The starting design is a 72-residue minibinder that rests its first and third helices against a largely helical face of its target, a bacterial plasmid stabilization protein.

Target sequence: MRLVFLPQAEMDLEAIGDYIARDNPRRAISFVRELRGQCRKITEAPKAYRPRPELGKGLRSCAYGNYVVFFFEELGLVRIVRVLHGAMDIEAQFAEKGK

Starting design: MNPVEQAEMLGTISNILRRQQEEHASKPFSPEIQAKIARLESLIKGARENGDKHDEEIVNLLVQIVQLKKAQ

Along the binder's first helix, Glu5 pairs with the target's Arg33, and Glu8 with its Arg36 and Arg40. The binder's Thr12, Ile13 and Ile16 gather around target Ile29, while its Arg18 and Arg19 meet an acidic patch formed by target Glu14 and Asp18. The third helix covers the target's Pro25 and Arg26.

All structures and binding changes described here are computed, not measured. Each trial makes substitutions in the binder, starting from the best design so far.

Would changing Met9 to Trp, Ile13 to Val and Arg19 to Lys improve the starting design? Met9 touches target Arg33, Ile13 touches target Ile29, and Arg19 forms salt bridges with target Glu14 and Asp18.

Result: No, a large predicted setback. The variant has no reliable placement on the target, and this trial alone cannot say which substitution is responsible.

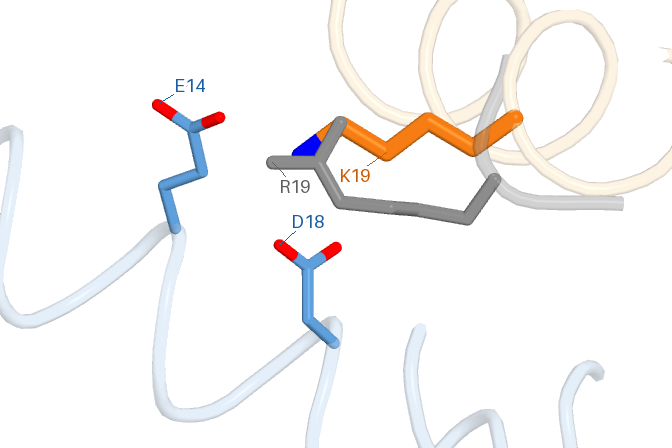
Arg19 to Lys, overlaid on the earlier pose, with the old side chain in gray, the new one in orange and target Glu14 and Asp18 in blue. These views use one predicted model apiece and draw its polar contacts as dashes; the description keeps to bonds found in a majority of the models.

Which is predicted to bind more strongly, the starting design or a variant changing Gln67 to Glu? Gln67 hydrogen-bonds to the backbone of target Arg26.

Result: Neither; they look equivalent in the prediction. Glu67 keeps the backbone hydrogen bond, which may be why the added charge matters little. Gln67 stays.

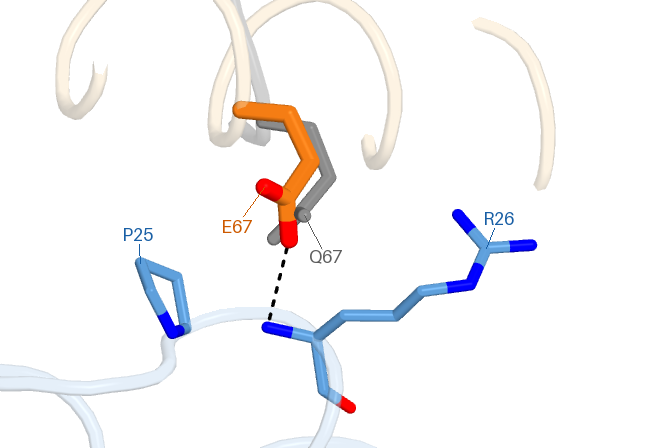
Gln67 to Glu, beside target Pro25 and Arg26.

Does Arg19 to Lys alone weaken or strengthen modelled binding? Arg19 lies against target Asp18 and pairs with both it and target Glu14.

Result: It greatly weakens predicted binding, leaving no dependable model of the complex. Arginine's broad charged group may span these acids better than lysine can, and the starting design may rely on that reach.

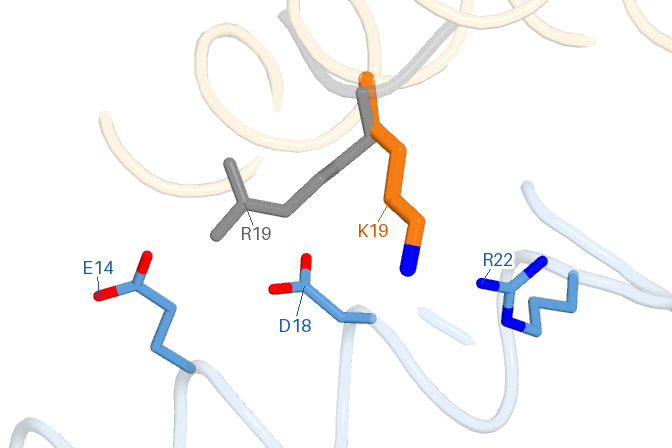
Arg19 to Lys, overlaid on the earlier pose, with target Glu14, Asp18 and Arg22.

What would you expect Ser26 to Gly to do to binding, if anything? Ser26 sits in a binder loop and makes no lasting contact with the target.

Result: Probably strengthen it greatly, according to the prediction, and this becomes the best design so far. Gly26 makes no lasting contact either, but the interface shifts. The binder's Val59 now meets target Arg26 and Ile29, and its Asn60 hydrogen-bonds to that arginine. Binder Glu5 and Met9 let go of target Arg33, and Ile16 leaves target Ile29. Glycine's flexible backbone may let the helices settle differently.

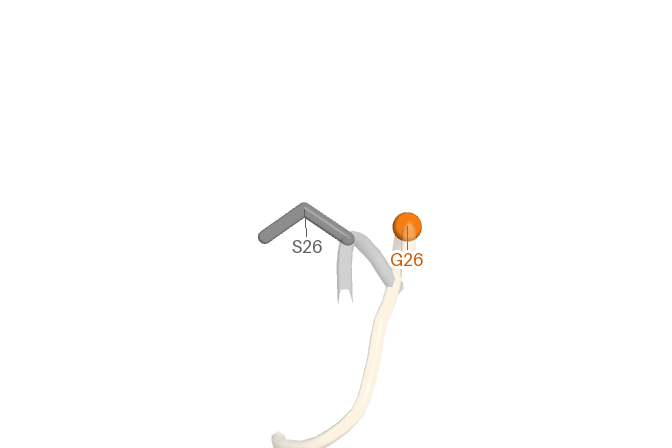
Ser26 to Gly, with the old binder overlaid on the new pose and no target residue near enough to draw.

How does Ile13 to Val alter the way the binder recognises the target? Ile13 rests against target Ile29.

Result: Predicted recognition is essentially unchanged, and Ile13 stays. Val13 still reaches target Ile29, and binder Glu5 regains its salt bridge with target Arg33. A slightly smaller hydrophobic side chain seems sufficient.

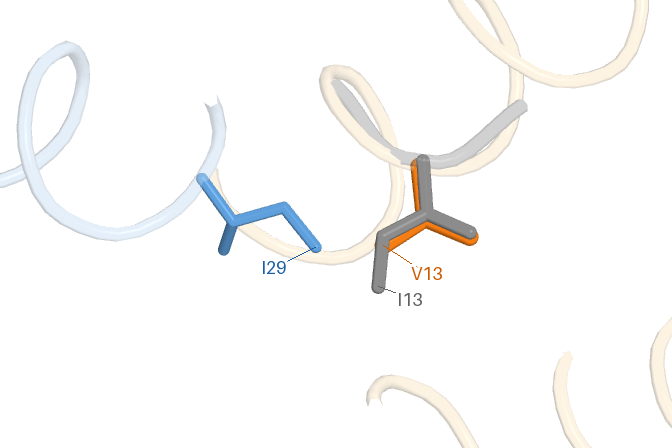
Ile13 to Val, beside target Ile29.

Would Met9 to Leu, Arg19 to Pro and Val66 to Ala improve on the best design so far? Met9 now grazes target Ile29, Arg19 pairs with target Asp18, and Val66 covers target Pro25.

Result: No, a severe computed setback, with no trustworthy bound structure. Proline may disrupt the first helix and alanine may leave target Pro25 poorly covered, but the effects cannot be separated.

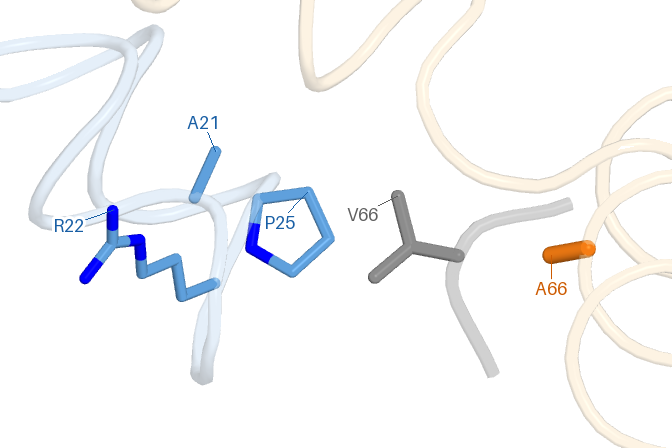
Val66 to Ala, overlaid on the earlier pose, with target Ala21, Arg22 and Pro25.

Which is expected to bind more strongly, the best design so far or a variant with Glu8 to Asp, Ser30 to Asn and Val59 to Ala? Glu8 pairs with target Arg36 and Arg40, Ser30 is a loop residue without stable target contacts, and Val59 touches target Arg26 and Ile29.

Result: The best design so far is predicted to bind far more strongly. The variant's position is uncertain. Shortening side chains on both contact helices plausibly costs charge pairing and hydrophobic packing.

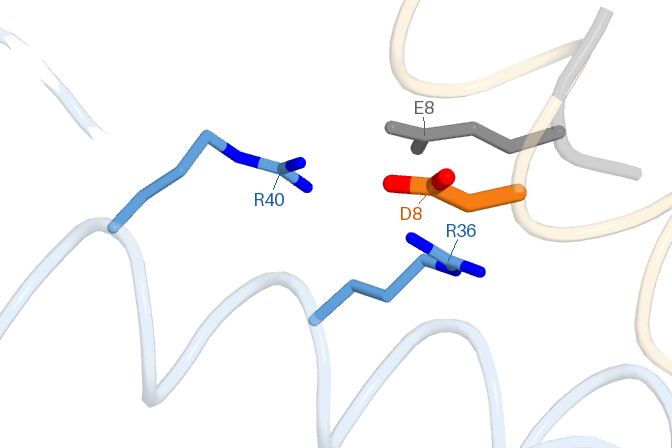
Glu8 to Asp, overlaid on the earlier pose, with target Arg36 and Arg40.

Do Glu8 to Asp, Ile16 to Val and Val63 to Trp weaken or strengthen predicted binding? Glu8 bridges target Arg36 and Arg40, Ile16 meets target Ala21, and Val63 sits against target Pro25 and Arg26.

Result: They sharply weaken modelled binding, and no convincing arrangement emerges. The shorter side chains may miss their partners, or tryptophan may be too bulky for the space valine fills.

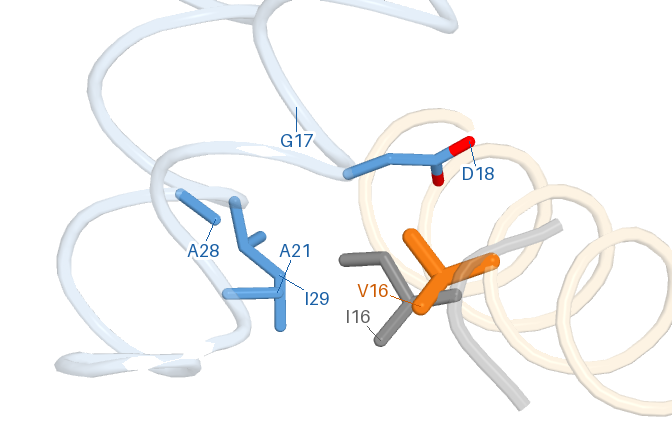
Ile16 to Val, among target Gly17, Asp18, Ala21, Ala28 and Ile29.

What would you expect from Arg19 to Lys now that the binder carries Gly26? Here Arg19 leans on target Asp18 and forms a salt bridge with it.

Result: Probably nothing; computed binding is about the same, so the substitution is not adopted. Lys19 touches target Asp18 without the salt bridge. The same substitution is very costly in the starting design, where Arg19 also reaches target Glu14, so the shifted interface seems to depend less on arginine.

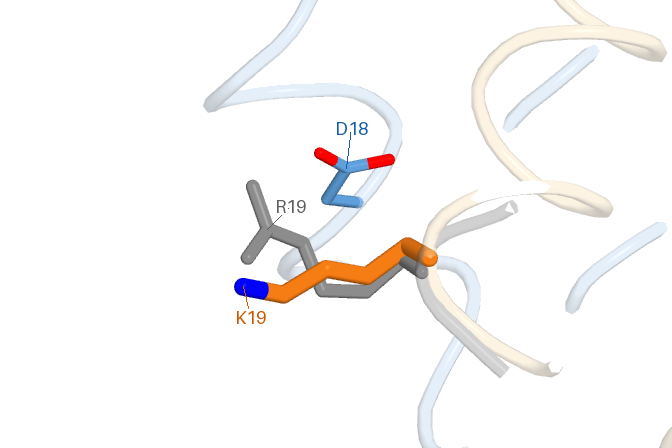
Arg19 to Lys, beside target Asp18.

How do Arg19 to His, Asn60 to Trp and Lys70 to Arg alter recognition? Arg19 pairs with target Asp18, and Asn60 hydrogen-bonds to target Arg26. Lys70 engages the target's Asp23 and the backbone of its Arg22.

Result: Predicted recognition worsens greatly, and the binder cannot be placed with confidence. Every substitution alters a polar contact, so lost charge, added bulk or changed geometry could each contribute.

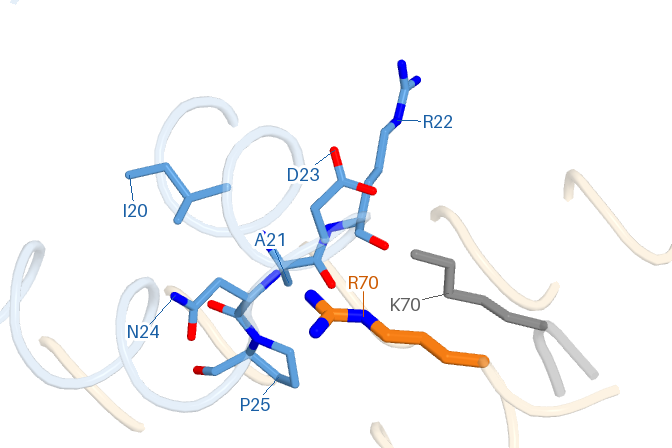
Lys70 to Arg, overlaid on the earlier pose, with the target stretch from Ile20 to Pro25.

Would Asn60 to Gln improve on the best design so far? Asn60 makes a hydrogen bond with target Arg26.

Result: No, the predicted change is a lateral one, and Asn60 stays. The longer Gln60 only brushes target Arg26, while binder Glu5 picks up a salt bridge with target Arg33. Either the hydrogen bond is worth little or the new pairing offsets its loss.

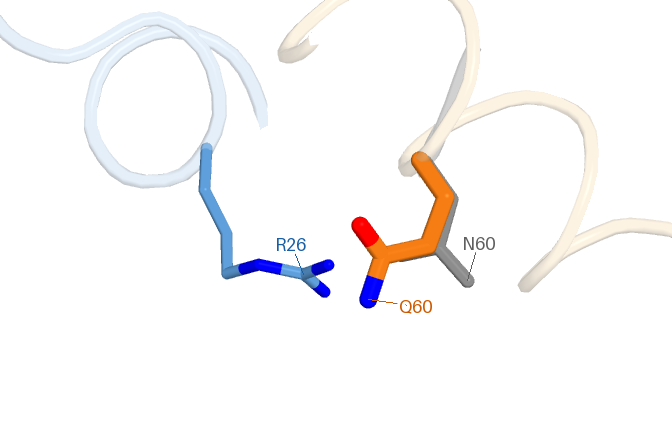
Asn60 to Gln, beside target Arg26.

Which is computed to bind more strongly, the best design so far or a variant changing Ile13 to Glu? Ile13 makes a hydrophobic contact with target Ile29.

Result: The best design so far, by a wide predicted margin. The variant finds no well-defined position. Since valine is tolerated here, the likely problem is forcing a charge against a nonpolar surface.

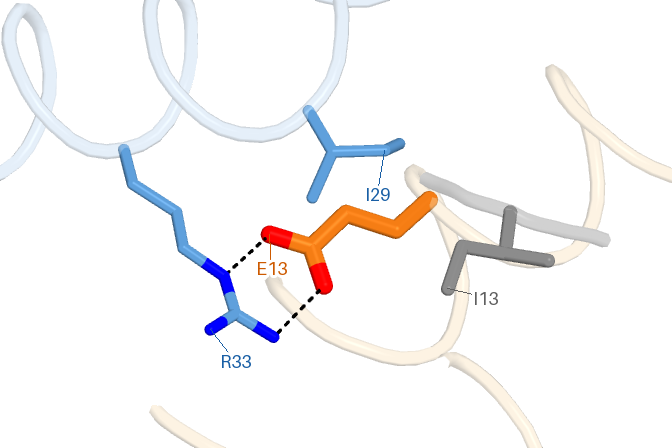
Ile13 to Glu, with target Ile29 and Arg33.

Do Glu8 to Leu, Glu23 to Asp and Leu62 to Ile weaken or strengthen modelled binding? Glu8 pairs with target Arg36 and Arg40, Glu23 skims target Arg22, and Leu62 lies on target Pro25 and Ile29.

Result: They weaken predicted binding. Leu8 still rests on target Arg36 but cannot form salt bridges. The binder's new Asp23 has no stable partner, Ile62 only grazes leucine's former partners, and Glu5 switches from target Arg40 to Arg33. Lost charge pairing and looser packing may both count.

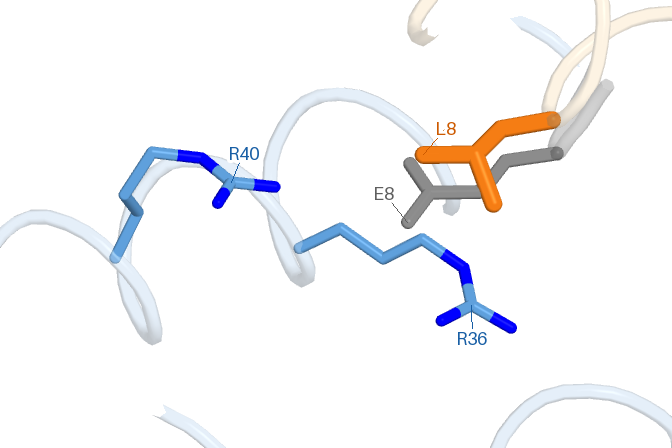
Glu8 to Leu, with target Arg36 and Arg40.

What would you expect Met1 to Tyr, Thr12 to Ser and Leu62 to Asp to do to binding? Met1 lightly touches target Arg33, Thr12 sits on target Val32, and Leu62 covers target Pro25 and Ile29.

Result: Probably weaken it greatly, with the prediction offering no reliable complex. Placing aspartate against a hydrophobic patch is a plausible cause, though the other substitutions may share the blame.

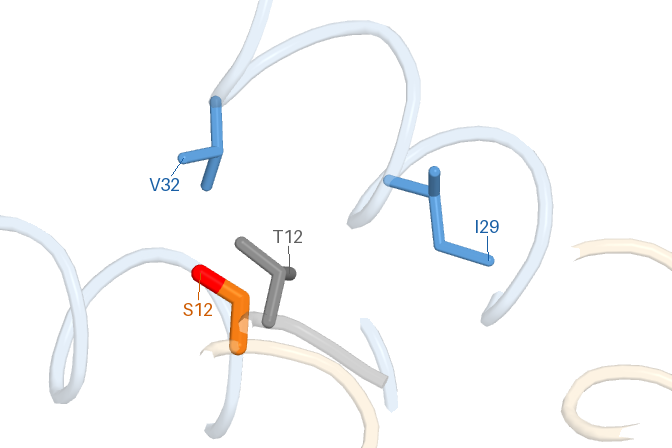
Thr12 to Ser, overlaid on the earlier pose, with target Ile29 and Val32.

How do Met9 to Trp, Arg19 to Lys and Pro31 to Ala alter recognition? Met9 just reaches target Ile29, Arg19 pairs with target Asp18, and Pro31, in the binder's second helix, has no lasting target contact.

Result: Predicted recognition improves, and all three substitutions join Gly26 in the best design so far. Trp9 settles against target Ile29, Lys19 touches target Asp18 without a salt bridge, and binder Glu5 now also packs against target Arg40. The large ring may cover the target's isoleucine better, and alanine may steady the second helix, but neither is tested alone.

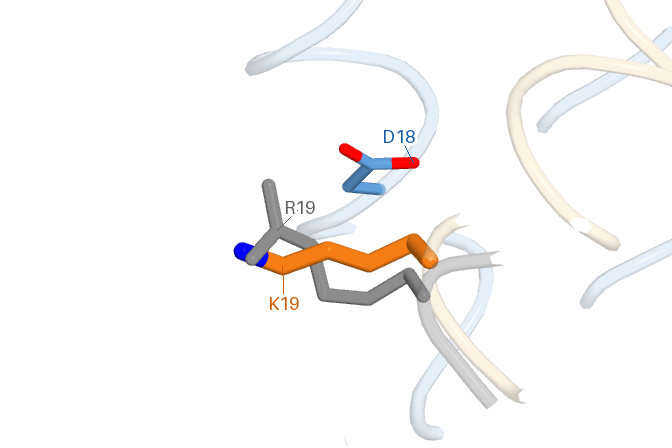
Arg19 to Lys, next to target Asp18.

Would Asn15 to Ser, Ile16 to Gly and Val66 to Trp improve on the best design so far? The existing residues touch the target's Glu14, Ala21 and Pro25, respectively.

Result: No, a large predicted setback that leaves the binding arrangement unresolved. Glycine removes a hydrophobic side chain and may loosen the helix, serine has less reach, and tryptophan could crowd target Pro25.

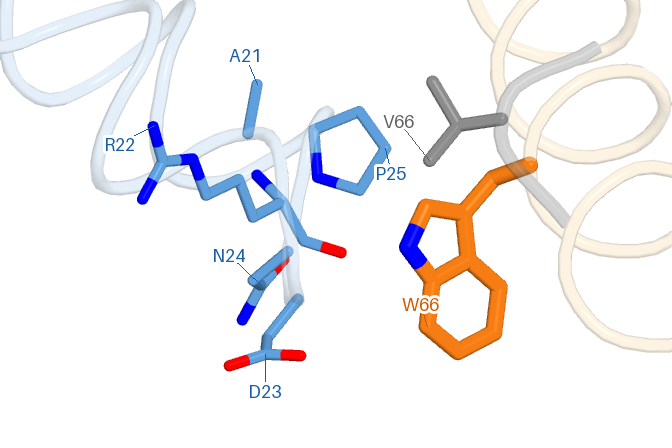
Val66 to Trp, overlaid on the earlier pose, with the target stretch from Ala21 to Pro25.

Which is predicted to bind more strongly, the best design so far or a variant with Glu8 to Gln, Thr12 to Phe and Val63 to Glu? Glu8 pairs with target Arg36 and Arg40, Thr12 meets target Val32, and Val63 meets target Pro25 and Arg26.

Result: The best design so far is computed to bind much more strongly. Phe12 spreads over target Gly17, Ala28, Ile29 and Val32, while Glu63 and Lys19 gain salt bridges with target Arg26 and Asp18, respectively. However, Gln8 loses the salt bridges, and the binder's Met1, Glu5 and Asn15 lose their packing. The bulky ring may displace a first helix that is already less well anchored. New contacts need not make a better interface.

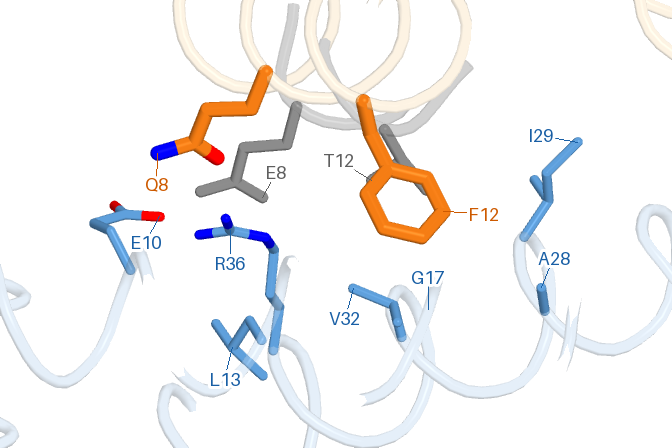
Thr12 to Phe and Glu8 to Gln, with target residues including Glu10, Gly17, Ile29, Val32 and Arg36.

Do Glu23 to Trp, Asn60 to Gln and Val63 to Asp weaken or strengthen predicted binding? Glu23 grazes target Arg22, Asn60 hydrogen-bonds to target Arg26, and Val63 rests on target Pro25 and Arg26.

Result: They weaken modelled binding. Trp23 gains contact with target Asp18 and Arg22, but Gln60 only skims target Arg26 and Asp63 keeps only target Pro25. Binder Lys70 loses its backbone hydrogen bond to target Arg22, while Gln67 gains one to target Asp23. Gln60 alone is neutral in the earlier design, so suspicion falls more on the other substitutions, perhaps on poorer packing by Asp63.

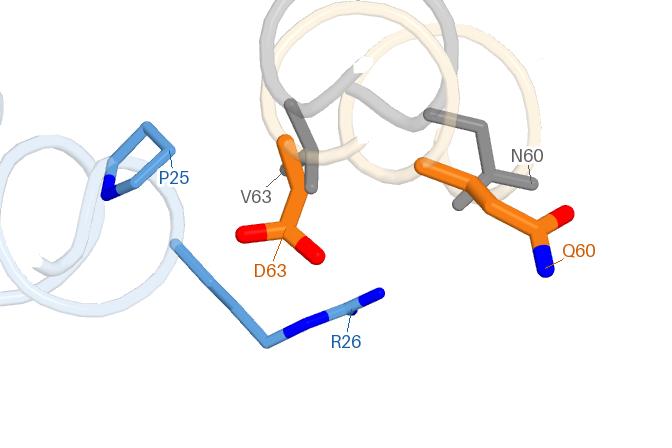
Val63 to Asp and Asn60 to Gln, with target Pro25 and Arg26.

What would you expect Glu5 to Lys, Glu8 to Ala and Glu23 to Arg to do to binding? Glu5 pairs with target Arg40, Glu8 pairs with target Arg36 and Arg40, and Glu23 brushes target Arg22.

Result: Probably weaken it, and the predicted loss is large. Lys5 and Ala8 have no stable partners, and binder Met1 leaves target Arg33. Arg23 pairs with target Asp18 but sits near the like charge of target Arg22. Removing the acids that face the target's arginines is a likely cause.

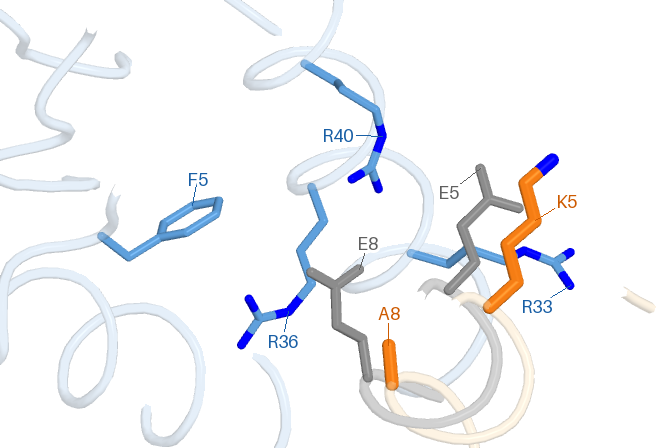
Glu8 to Ala and Glu5 to Lys, with target Phe5, Arg33, Arg36 and Arg40.

Which design is best overall? It is the one carrying Met9 to Trp, Arg19 to Lys, Ser26 to Gly and Pro31 to Ala. It is predicted to bind far better than the starting design, and its interface is modelled with confidence.

Final design: MNPVEQAEWLGTISNILRKQQEEHAGKPFSAEIQAKIARLESLIKGARENGDKHDEEIVNLLVQIVQLKKAQ

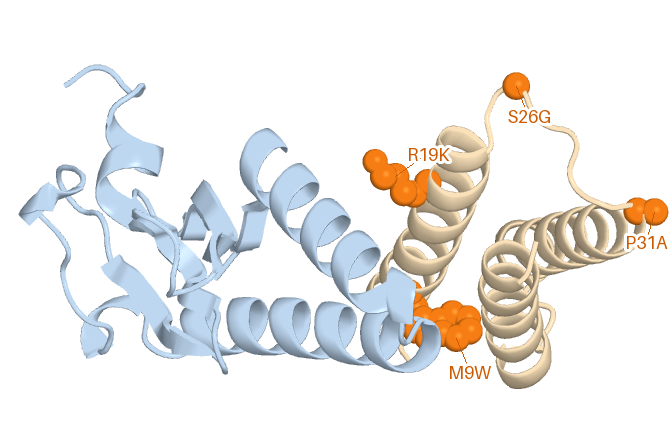
The whole final complex, with the target in pale blue, the binder in pale orange and the side chains that differ from the start as orange spheres.

What does this target want from a binder? The predictions favor hydrophobic cover over the target's Ile29 and Pro25, supplied by the binder's Trp9, Ile13, Val59, Leu62, Val63 and Val66, with Thr12 on target Val32 and Ile16 on target Ala21. Position 13 accepts isoleucine or valine, but not glutamate. Acids at 62 or 63 and large rings at 12, 63 or 66 also look best avoided, although that evidence comes from combined substitutions.

Around this patch, the predictions favor complementary charges. The binder's Glu5 and Glu8 face the target's Arg36 and Arg40 region, and every variant replacing Glu8 fares worse, always alongside other changes. Binder Arg18, Glu56 and Lys70 pair with target Glu14, Arg26 and Asp23, respectively, though none is tested alone. Position 19 suits a long basic side chain near target Asp18, with lysine tolerated only once Gly26 is present. Positions 60 and 67 accept the similar polar side chains tried there.

Finally, the predictions strongly favor glycine at binder position 26, in a loop away from the interface, where it appears to help the third helix settle onto the target's Arg26 and Ile29.